Questions on a Minibinder for the GreA/GreB Family Elongation Factor from Niveispirillum

The target is a GreA/GreB family elongation factor from Niveispirillum, possibly a single domain of it.

Target sequence: MNRKVQIGDPPIRILRNDLEKIENLLDSLHRSYARISLFLQNEVMRADIVDGTVKGQFVQLGSHVSFTDEAGRVHAGTLFMPEESQPNPPDGISILTPVGCALLGLSPGQTISYDTIDSRTKQITVQAVQNPGD

Starting minibinder: SSEKEKKKEKLKKAREEYREGLYRVVDVELKGVKDKKVIKKAKKVADKYVDELFDKGIVSSESQIGNIDIVVNSIELPPEFYEKIYKLAKNQ

Predicted complex (target, then binder):
Amino acid sequence: MNRKVQIGDPPIRILRNDLEKIENLLDSLHRSYARISLFLQNEVMRADIVDGTVKGQFVQLGSHVSFTDEAGRVHAGTLFMPEESQPNPPDGISILTPVGCALLGLSPGQTISYDTIDSRTKQITVQAVQNPGD
Amino acid sequence: SSEKEKKKEKLKKAREEYREGLYRVVDVELKGVKDKKVIKKAKKVADKYVDELFDKGIVSSESQIGNIDIVVNSIELPPEFYEKIYKLAKNQ
Repeated sequence: MNRKVQIGDPPIRILRNDLEKIENLLDSLHRSYARISLFLQNEVMRADIVDGTVKGQFVQLGSHVSFTDEAGRVHAGTLFMPEESQPNPPDGISILTPVGCALLGLSPGQTISYDTIDSRTKQITVQAVQNPGD
Repeated sequence: SSEKEKKKEKLKKAREEYREGLYRVVDVELKGVKDKKVIKKAKKVADKYVDELFDKGIVSSESQIGNIDIVVNSIELPPEFYEKIYKLAKNQ
């Protein structure tokens, strides 16, 4: 199993309600998502699972996230989980993508490495998180 | 207006960046396929998908500026996209 270079994956937090949604998604995924499913499972297994009453500045399903690439360019988007009954948000970043997986659970100032779909290793750093309900 | 023109230009640039990224996906997924006609046909599949995404307004310019790796790695590709390009490789 090809795990990315482990030079300090940051600690992450995942809401229990988000964990339940993510686990349901993982149980139903098409085989073509095998690589992203593995990455998402690893993030879930290493995360601190927190209750929905504990709020903090970390990326959740529905968060609007500002982050930088290795060149310092700023990107932003809303982390979402695909649902058949709901349209994707504008500027949406799907949890079923390398960037979406990498962002999950990060707090401002944290940097994580992710593998691109063409198997290169890249980094992103979270700048700001606006959570739903804040 | 000038503001409307700038938005159109950003979307046009984002569409082309996404297309380039999907071409890299085709190159990776069909690594080892030697028939260049197969690769070209698979990239036409990618072209149609890109145009559909942007024509339906699914991709916005805010998330797409300046880094092709972010663009390609933040928008999911459906299973039927992969199925189509693999079918082309099997038929050679």

Every structure here, and every gain, loss or tie, is a computed estimate; none was measured.

True or false: N73L + P79L would boost the binder's affinity for the target, compared with the incumbent, here the starting design? False; predicted affinity goes down sharply, and the incumbent stays. N73, in helix 4, bonds through its backbone to target T97 and V99, and through its side chain to the backbone of I117. P79, in helix 5, rests against H30 and Y33. With both leucines the model finds no trustworthy placement. Leucine's side chain cannot hydrogen-bond, which may matter at 73, but the two losses can't be separated.

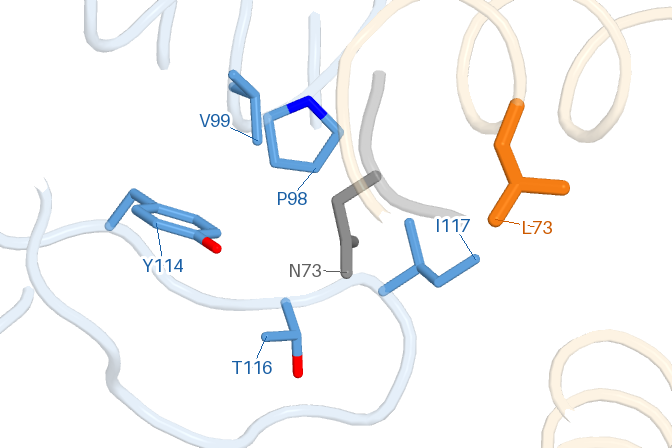
Close-up of N73L laid onto the earlier design's pose, old side chain gray, new one orange, and target P98, V99, Y114, T116 and I117 blue. The close-ups each come from a single predicted structure, whose polar contacts are dashed; some don't hold up in repeat predictions, and the text doesn't count them.

Is binding better after N67F, or not? Not. It's predicted to be worse, so the incumbent is kept. N67 sits in a loop of the binder, hydrogen-bonding to the target's D69 and lying against it. Phenylalanine is large and nonpolar, so it probably can't replace that polar contact, and the predicted pose becomes unreliable.

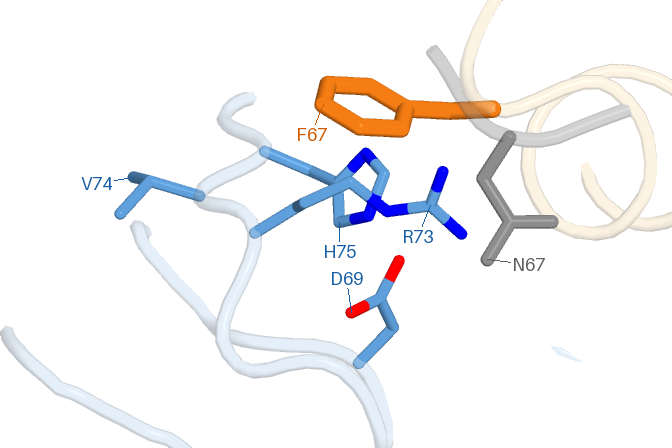
Close-up of N67F with target D69, R73, V74 and H75.

I'm tempted to drop G66M + D69S from the panel. Would that mean missing a better binder? No, drop it; predicted binding declines steeply, and the incumbent stands. Binder D69, in helix 4, forms salt bridges with target R120 and K122, while G66, at helix 3, offers a backbone hydrogen bond to R73. Serine carries no charge to pair with those basic residues, a likely handicap, but bulky methionine arrives at the same time. The model can't place the pair with confidence, so the blame stays shared.

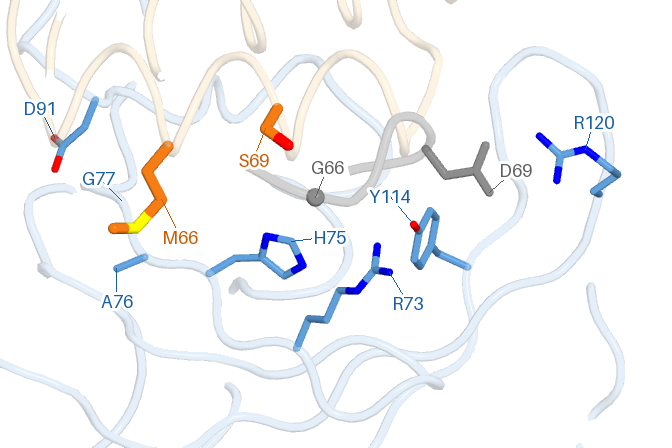
Close-up of D69S and G66M laid onto the earlier design's pose, with target R73, H75, A76, G77, D91, Y114 and R120.

True or false: R24K + E76K would boost the binder's affinity for the target? False; predicted affinity goes down, and the incumbent remains. In helix 1, R24 pairs with target D118, though it also lies near the like-charged R120. E76, in a loop, hydrogen-bonds to Y33 and S94 and rests on L96. R24K keeps its positive charge, whereas E76K reverses one, so the reversal is a reasonable suspect. With no dependable pose, it is only that.

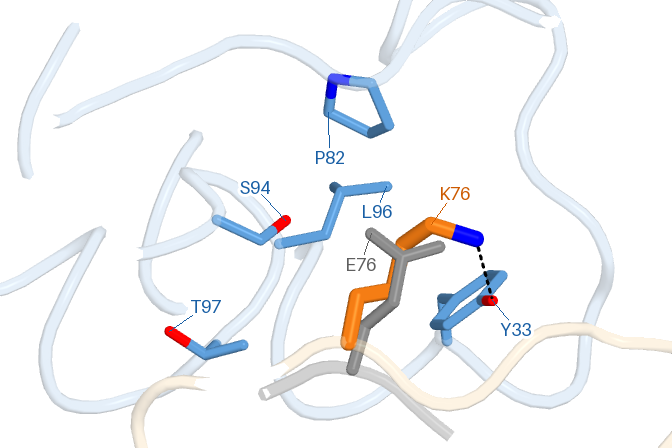
Close-up of E76K with target Y33, P82, S94, L96 and T97.

Is binding better after V28T, or not? Not better; it's predicted to be essentially unchanged, and the incumbent is retained. V28, in helix 1, packs against target D118. Threonine is close to valine in size but more polar, and it makes only slight contact with D118 and S119. Elsewhere, binder N67 comes to rest on R73, which may help offset the loss.

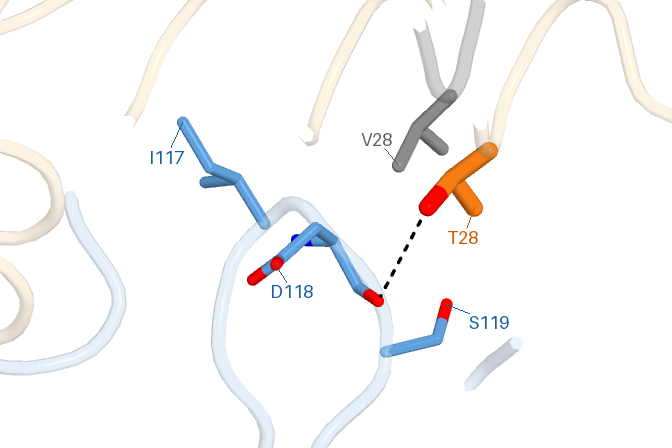
Close-up of V28T with target I117, D118 and S119.

I'm tempted to drop V28N + N73F from the panel. Would that mean missing a better binder? No, drop it; predicted binding declines, leaving the incumbent in place. Asparagine puts a more polar group where V28 met D118. Phenylalanine removes the side chain that hydrogen-bonds to the backbone of I117, and adds bulk beside P98, Y114 and T116. Either could hurt, but the model gives no firm pose and the variant doesn't separate them.

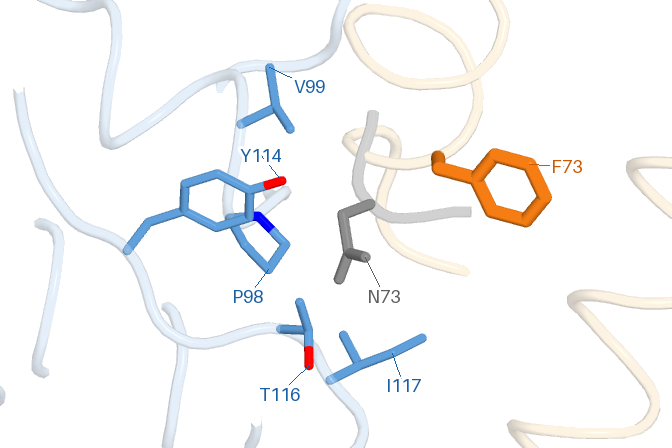
Close-up of N73F laid onto the earlier design's pose, with target P98, V99, Y114, T116 and I117.

True or false: V72I + N73L would boost the binder's affinity for the target? False; predicted affinity goes down by a large margin, and the incumbent holds. These neighbors in helix 4 both meet I117: V72 by packing, N73 by hydrogen-bonding to its backbone. V72I is a mild change, one nonpolar side chain for a slightly larger one, while N73L again gives up a polar group. That makes leucine the likelier problem, though the pose is uncertain and the pair is untested apart.

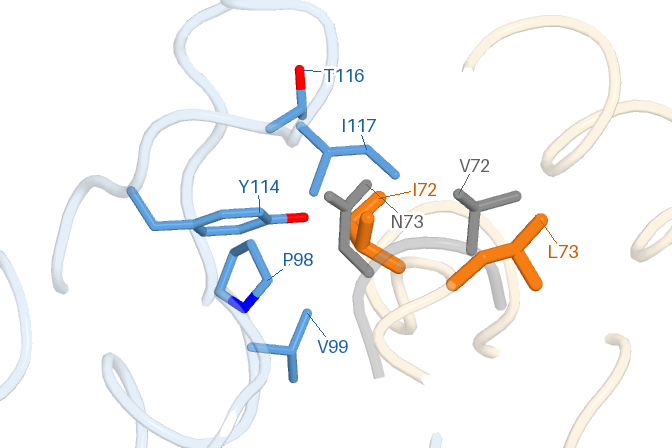
Close-up of N73L and V72I laid onto the earlier design's pose, with target P98, V99, Y114, T116 and I117.

Is binding better after R24I + E83K, or not? Not. It's predicted to be worse, and the incumbent is unchanged. Isoleucine can't form R24's salt bridge with target D118. At the other end of the interface, E83 in helix 5 hydrogen-bonds to H30, and lysine reverses its charge. Both are plausible costs, but with no settled pose neither can be singled out.

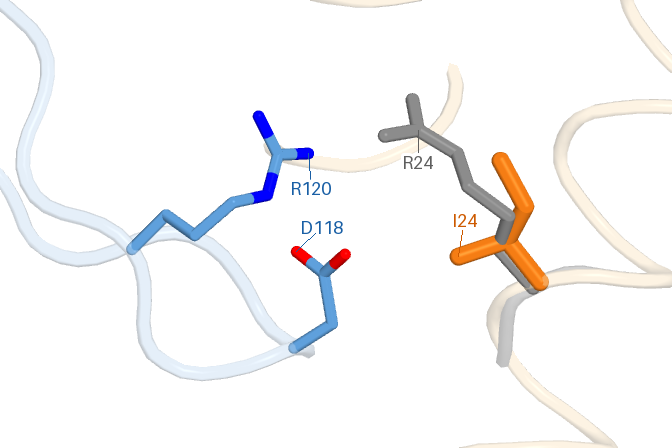
Close-up of R24I laid onto the earlier design's pose, with target D118 and R120.

I'm tempted to drop S74T from the panel. Would that mean missing a better binder? No, it's predicted to bind about the same, so the incumbent stays. S74, in helix 4, lies against target I93 and V99, and threonine does too. The two side chains are both small and carry a hydroxyl, which fits the tie. E83 also gains some packing on H30, without a predicted benefit.

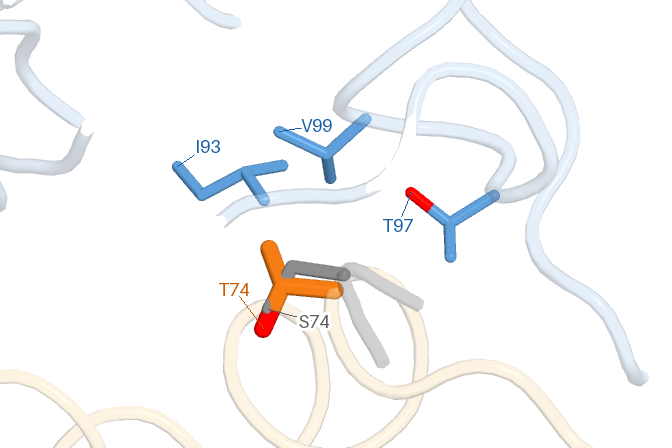
Close-up of S74T with target I93, T97 and V99.

True or false: D69Q would boost the binder's affinity for the target? False; predicted affinity goes down heavily, and the incumbent survives. This substitution stands alone, so the loss belongs to it. Glutamine is polar but neutral, so it can't form the salt bridges that binder D69 makes with R120 and K122. Losing that charge probably explains much of the drop, though the pose is too unsure to show what replaces it.

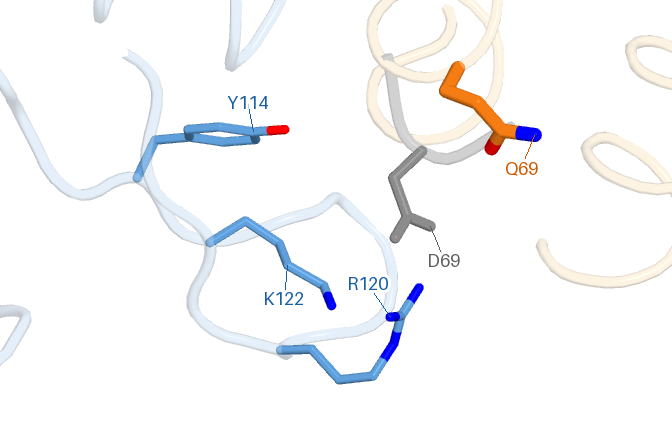
Close-up of D69Q laid onto the earlier design's pose, with target Y114, R120 and K122.

Is binding better after V28I, or not? Better, yes, and by a large predicted margin: V28I becomes part of the new incumbent. Isoleucine still packs on target D118, as valine did, and its extra nonpolar bulk may suit this spot in helix 1. Around it, S61 gains a hydrogen bond to D91, N67 moves its own from D69 to H75, E76 rests on P82, and N73 loses its packing on Y114. These modest shifts don't fully account for so big a gain.

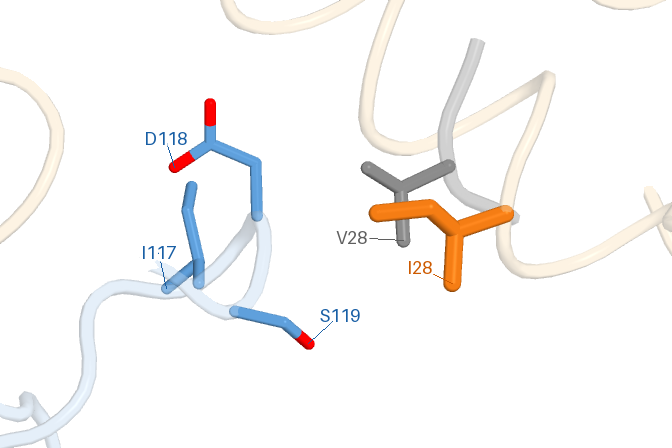
Close-up of V28I with target I117, D118 and S119.

I'm tempted to drop K8E + E76P from the panel. Would that mean missing a better binder? Yes, keep it; it's predicted to bind better, and both substitutions enter the incumbent. Residue 8, in helix 1, has no steady target contact before or after. At 76, glutamate's hydrogen bond to S94 and packing on P82 give way to proline packing on S94 and T97. A compact, uncharged side chain may suit this loop, but the two changes weren't tested apart. V25 also gains packing on D118, while binder D69 loses its salt bridge with K122 and keeps the one with R120.

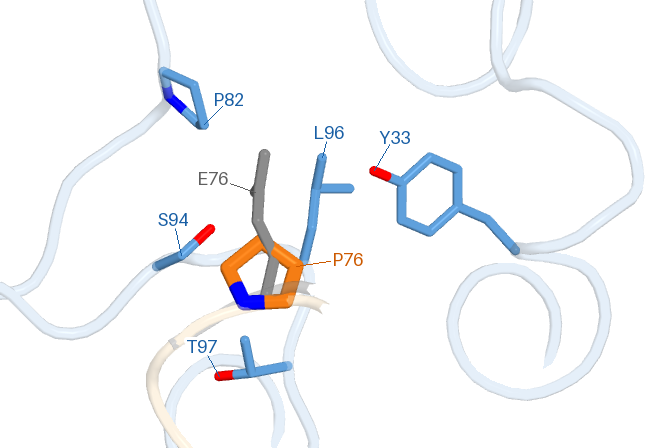
Close-up of E76P with target Y33, P82, S94, L96 and T97.

True or false: I75V + L77Y would boost the binder's affinity for the target? False; predicted affinity goes down greatly, and the incumbent persists. Both loop residues make only light contact, I75 with T97 and L77 with Y33 and I117. I75V trims a little bulk, whereas L77Y adds a larger, aromatic, more polar side chain, which may crowd the loop. The model loses its reliable pose, and the contacts alone don't explain the size of the drop.

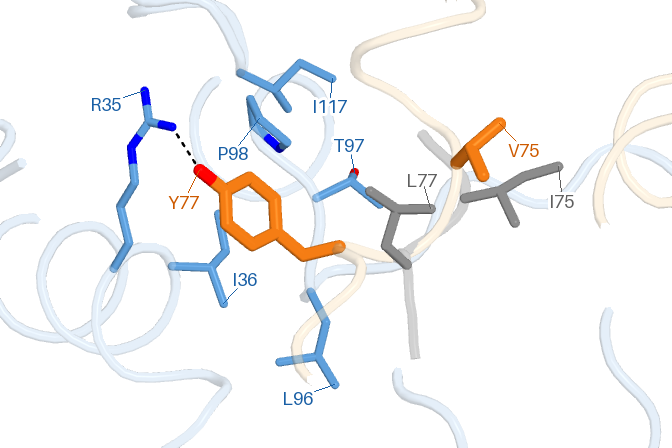
Close-up of L77Y and I75V with target R35, I36, L96, T97, P98 and I117.

Is binding better after N67A + I70L, or not? Not. It's predicted to be worse, and the incumbent is kept. Alanine can't make N67's side-chain hydrogen bond to H75 and only grazes that residue. In helix 4, L70 still packs on F67 and H75, as I70 did. The missing polar group at 67 is the more visible loss, though binder D69 also gives up its salt bridge with R120, and the two substitutions remain unseparated.

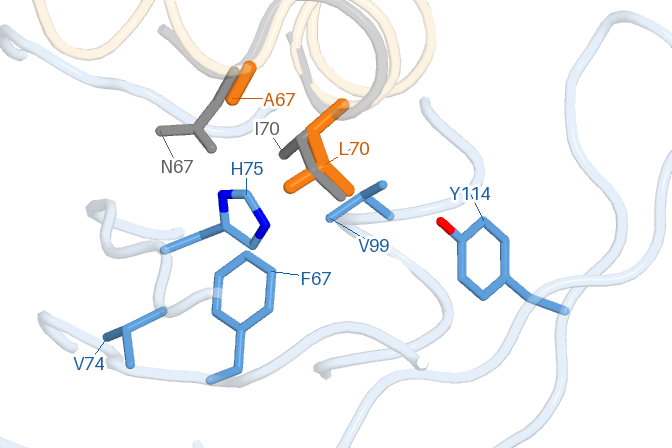
Close-up of I70L and N67A with target F67, V74, H75, V99 and Y114.

I'm tempted to drop D69A + E83W from the panel. Would that mean missing a better binder? No, drop it; predicted binding declines severely, and the incumbent stays. Alanine removes the charge that pairs with R120, while tryptophan replaces a glutamate that hydrogen-bonds to H30 with a large aromatic. The lost charge is a likely contributor, but tryptophan's share is unknown because no dependable pose emerges.

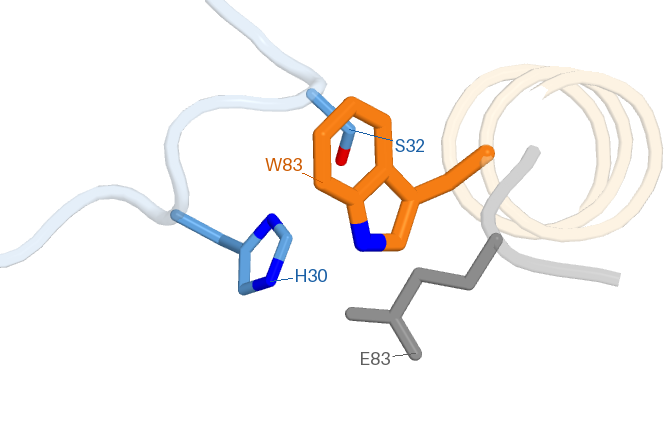
Close-up of E83W laid onto the earlier design's pose, with target H30 and S32.

True or false: G21A + N73D would boost the binder's affinity for the target? True, predicted affinity goes up, and both substitutions join the incumbent. A21, in helix 1, just brushes D118, where glycine had no steady contact. D73 keeps the backbone bonds to T97 and V99 and the side-chain bond to the backbone of I117, and packs on P98 as well as T116. Binder D69 trades its salt bridge with R120 for one with K122, and now lies near the like-charged target D69. The contacts don't show which substitution brings the gain.

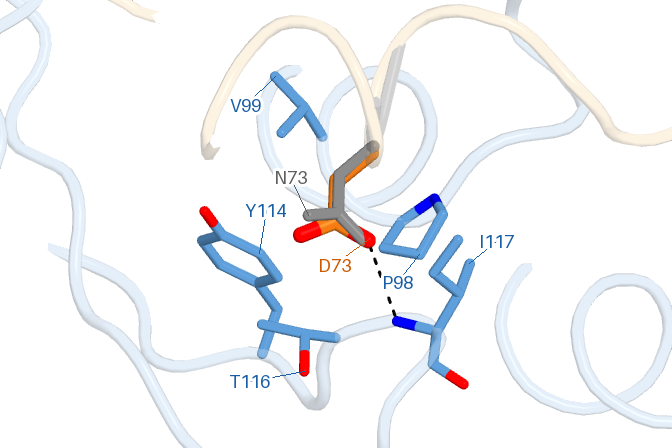
Close-up of N73D with target P98, V99, Y114, T116 and I117.

Is binding better after K40E + N67F, or not? Not. It's predicted to be much worse, and the incumbent holds. Residue 40, in helix 2, has no steady target contact with either side chain. F67 packs on R73 and H75 but loses asparagine's hydrogen bond to H75, so added aromatic surface apparently doesn't make up for the polar group. A new contact between R24 and D118 doesn't rescue the variant.

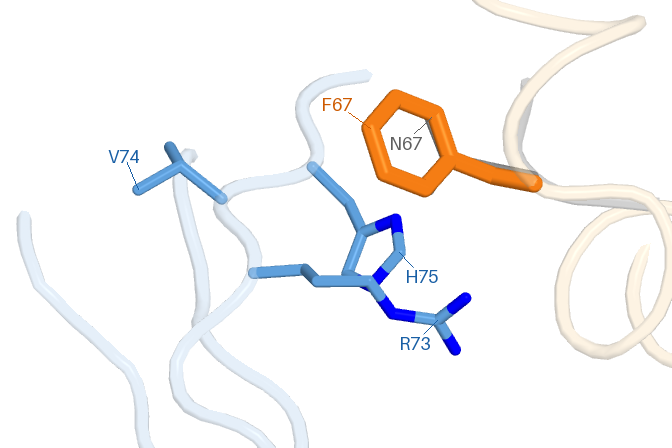
Close-up of N67F with target R73, V74 and H75.

I'm tempted to drop L22F + D73N from the panel. Would that mean missing a better binder? No, drop it; predicted binding declines markedly, and the incumbent remains. Oddly, the contacts look no poorer. F22, in helix 1, packs on I117 where leucine only touched it, and N73 keeps D73's hydrogen bonds while adding packing on Y114. Binder D69 even regains its salt bridge with R120. The contacts leave this result unexplained, and neither substitution can be blamed alone.

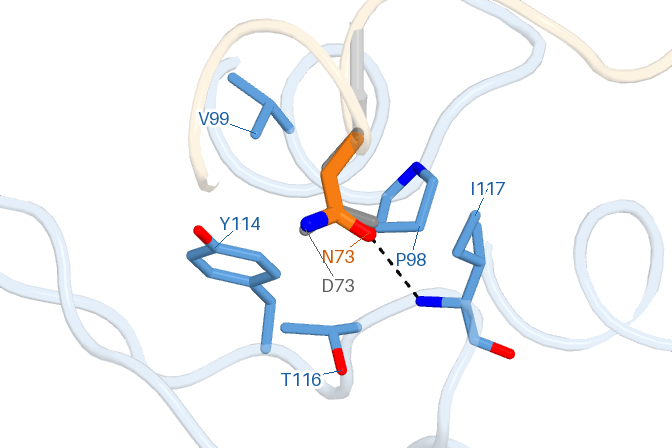
Close-up of D73N with target P98, V99, Y114, T116 and I117.

True or false: D69E + P76D would boost the binder's affinity for the target? False; predicted affinity goes down a great deal, and the incumbent stands. D69E keeps the negative charge that pairs with K122 but on a longer side chain. P76D puts a charged group where proline packs on S94 and T97. Either could disturb the fit, and the uncertain pose can't separate them.

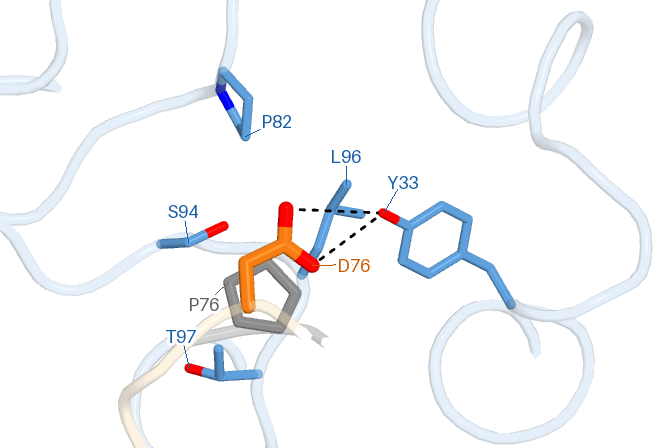
Close-up of P76D with target Y33, P82, S94, L96 and T97.

The best design overall is therefore the incumbent that carries V28I, K8E, E76P, G21A and N73D, predicted to bind far better than the starting design.

Final sequence: SSEKEKKEEKLKKAREEYREALYRVVDIELKGVKDKKVIKKAKKVADKYVDELFDKGIVSSESQIGNIDIVVDSIPLPPEFYEKIYKLAKNQ

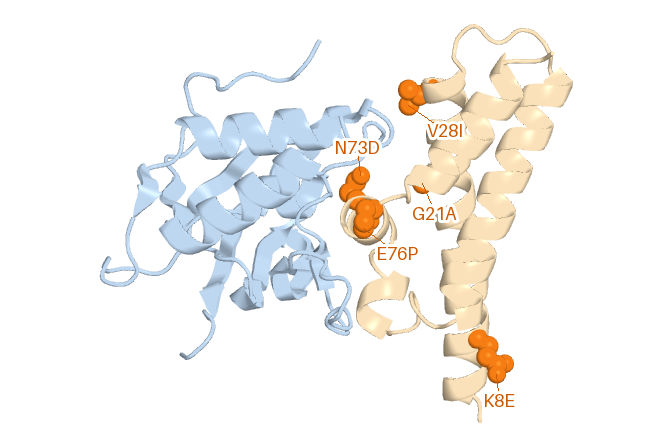
The whole final complex, target pale blue and binder pale orange, with side chains that differ from the start as orange spheres.

What, then, does this target want from a binder? The predictions favor a nonpolar side chain at 28, beside D118: isoleucine does best, and threonine merely ties with valine. V25, I70 and V72 supply further nonpolar contact around I117, F67 and H75. Position 73 favors a small polar side chain able to hydrogen-bond to the backbone of I117. Aspartate and asparagine both do so, and the preference between them is unsettled; leucine and phenylalanine appear only in losing pairs.

At 69 the predictions favor aspartate, facing basic R120 and K122. Neutral glutamine fails there on its own, and serine, alanine and even glutamate fail in company. At 67 they favor asparagine: phenylalanine loses alone and again in a pair, and alanine loses in a pair. Proline looks promising at 76, where lysine and aspartate both sit in losing pairs, and S74 tolerates threonine. R24, opposite D118, and E83, beside H30, are sensibly kept, though their replacements were never tested alone. Above all, avoid giving up the charge at 69 or the polar group at 67, and be wary of greasy side chains at 73.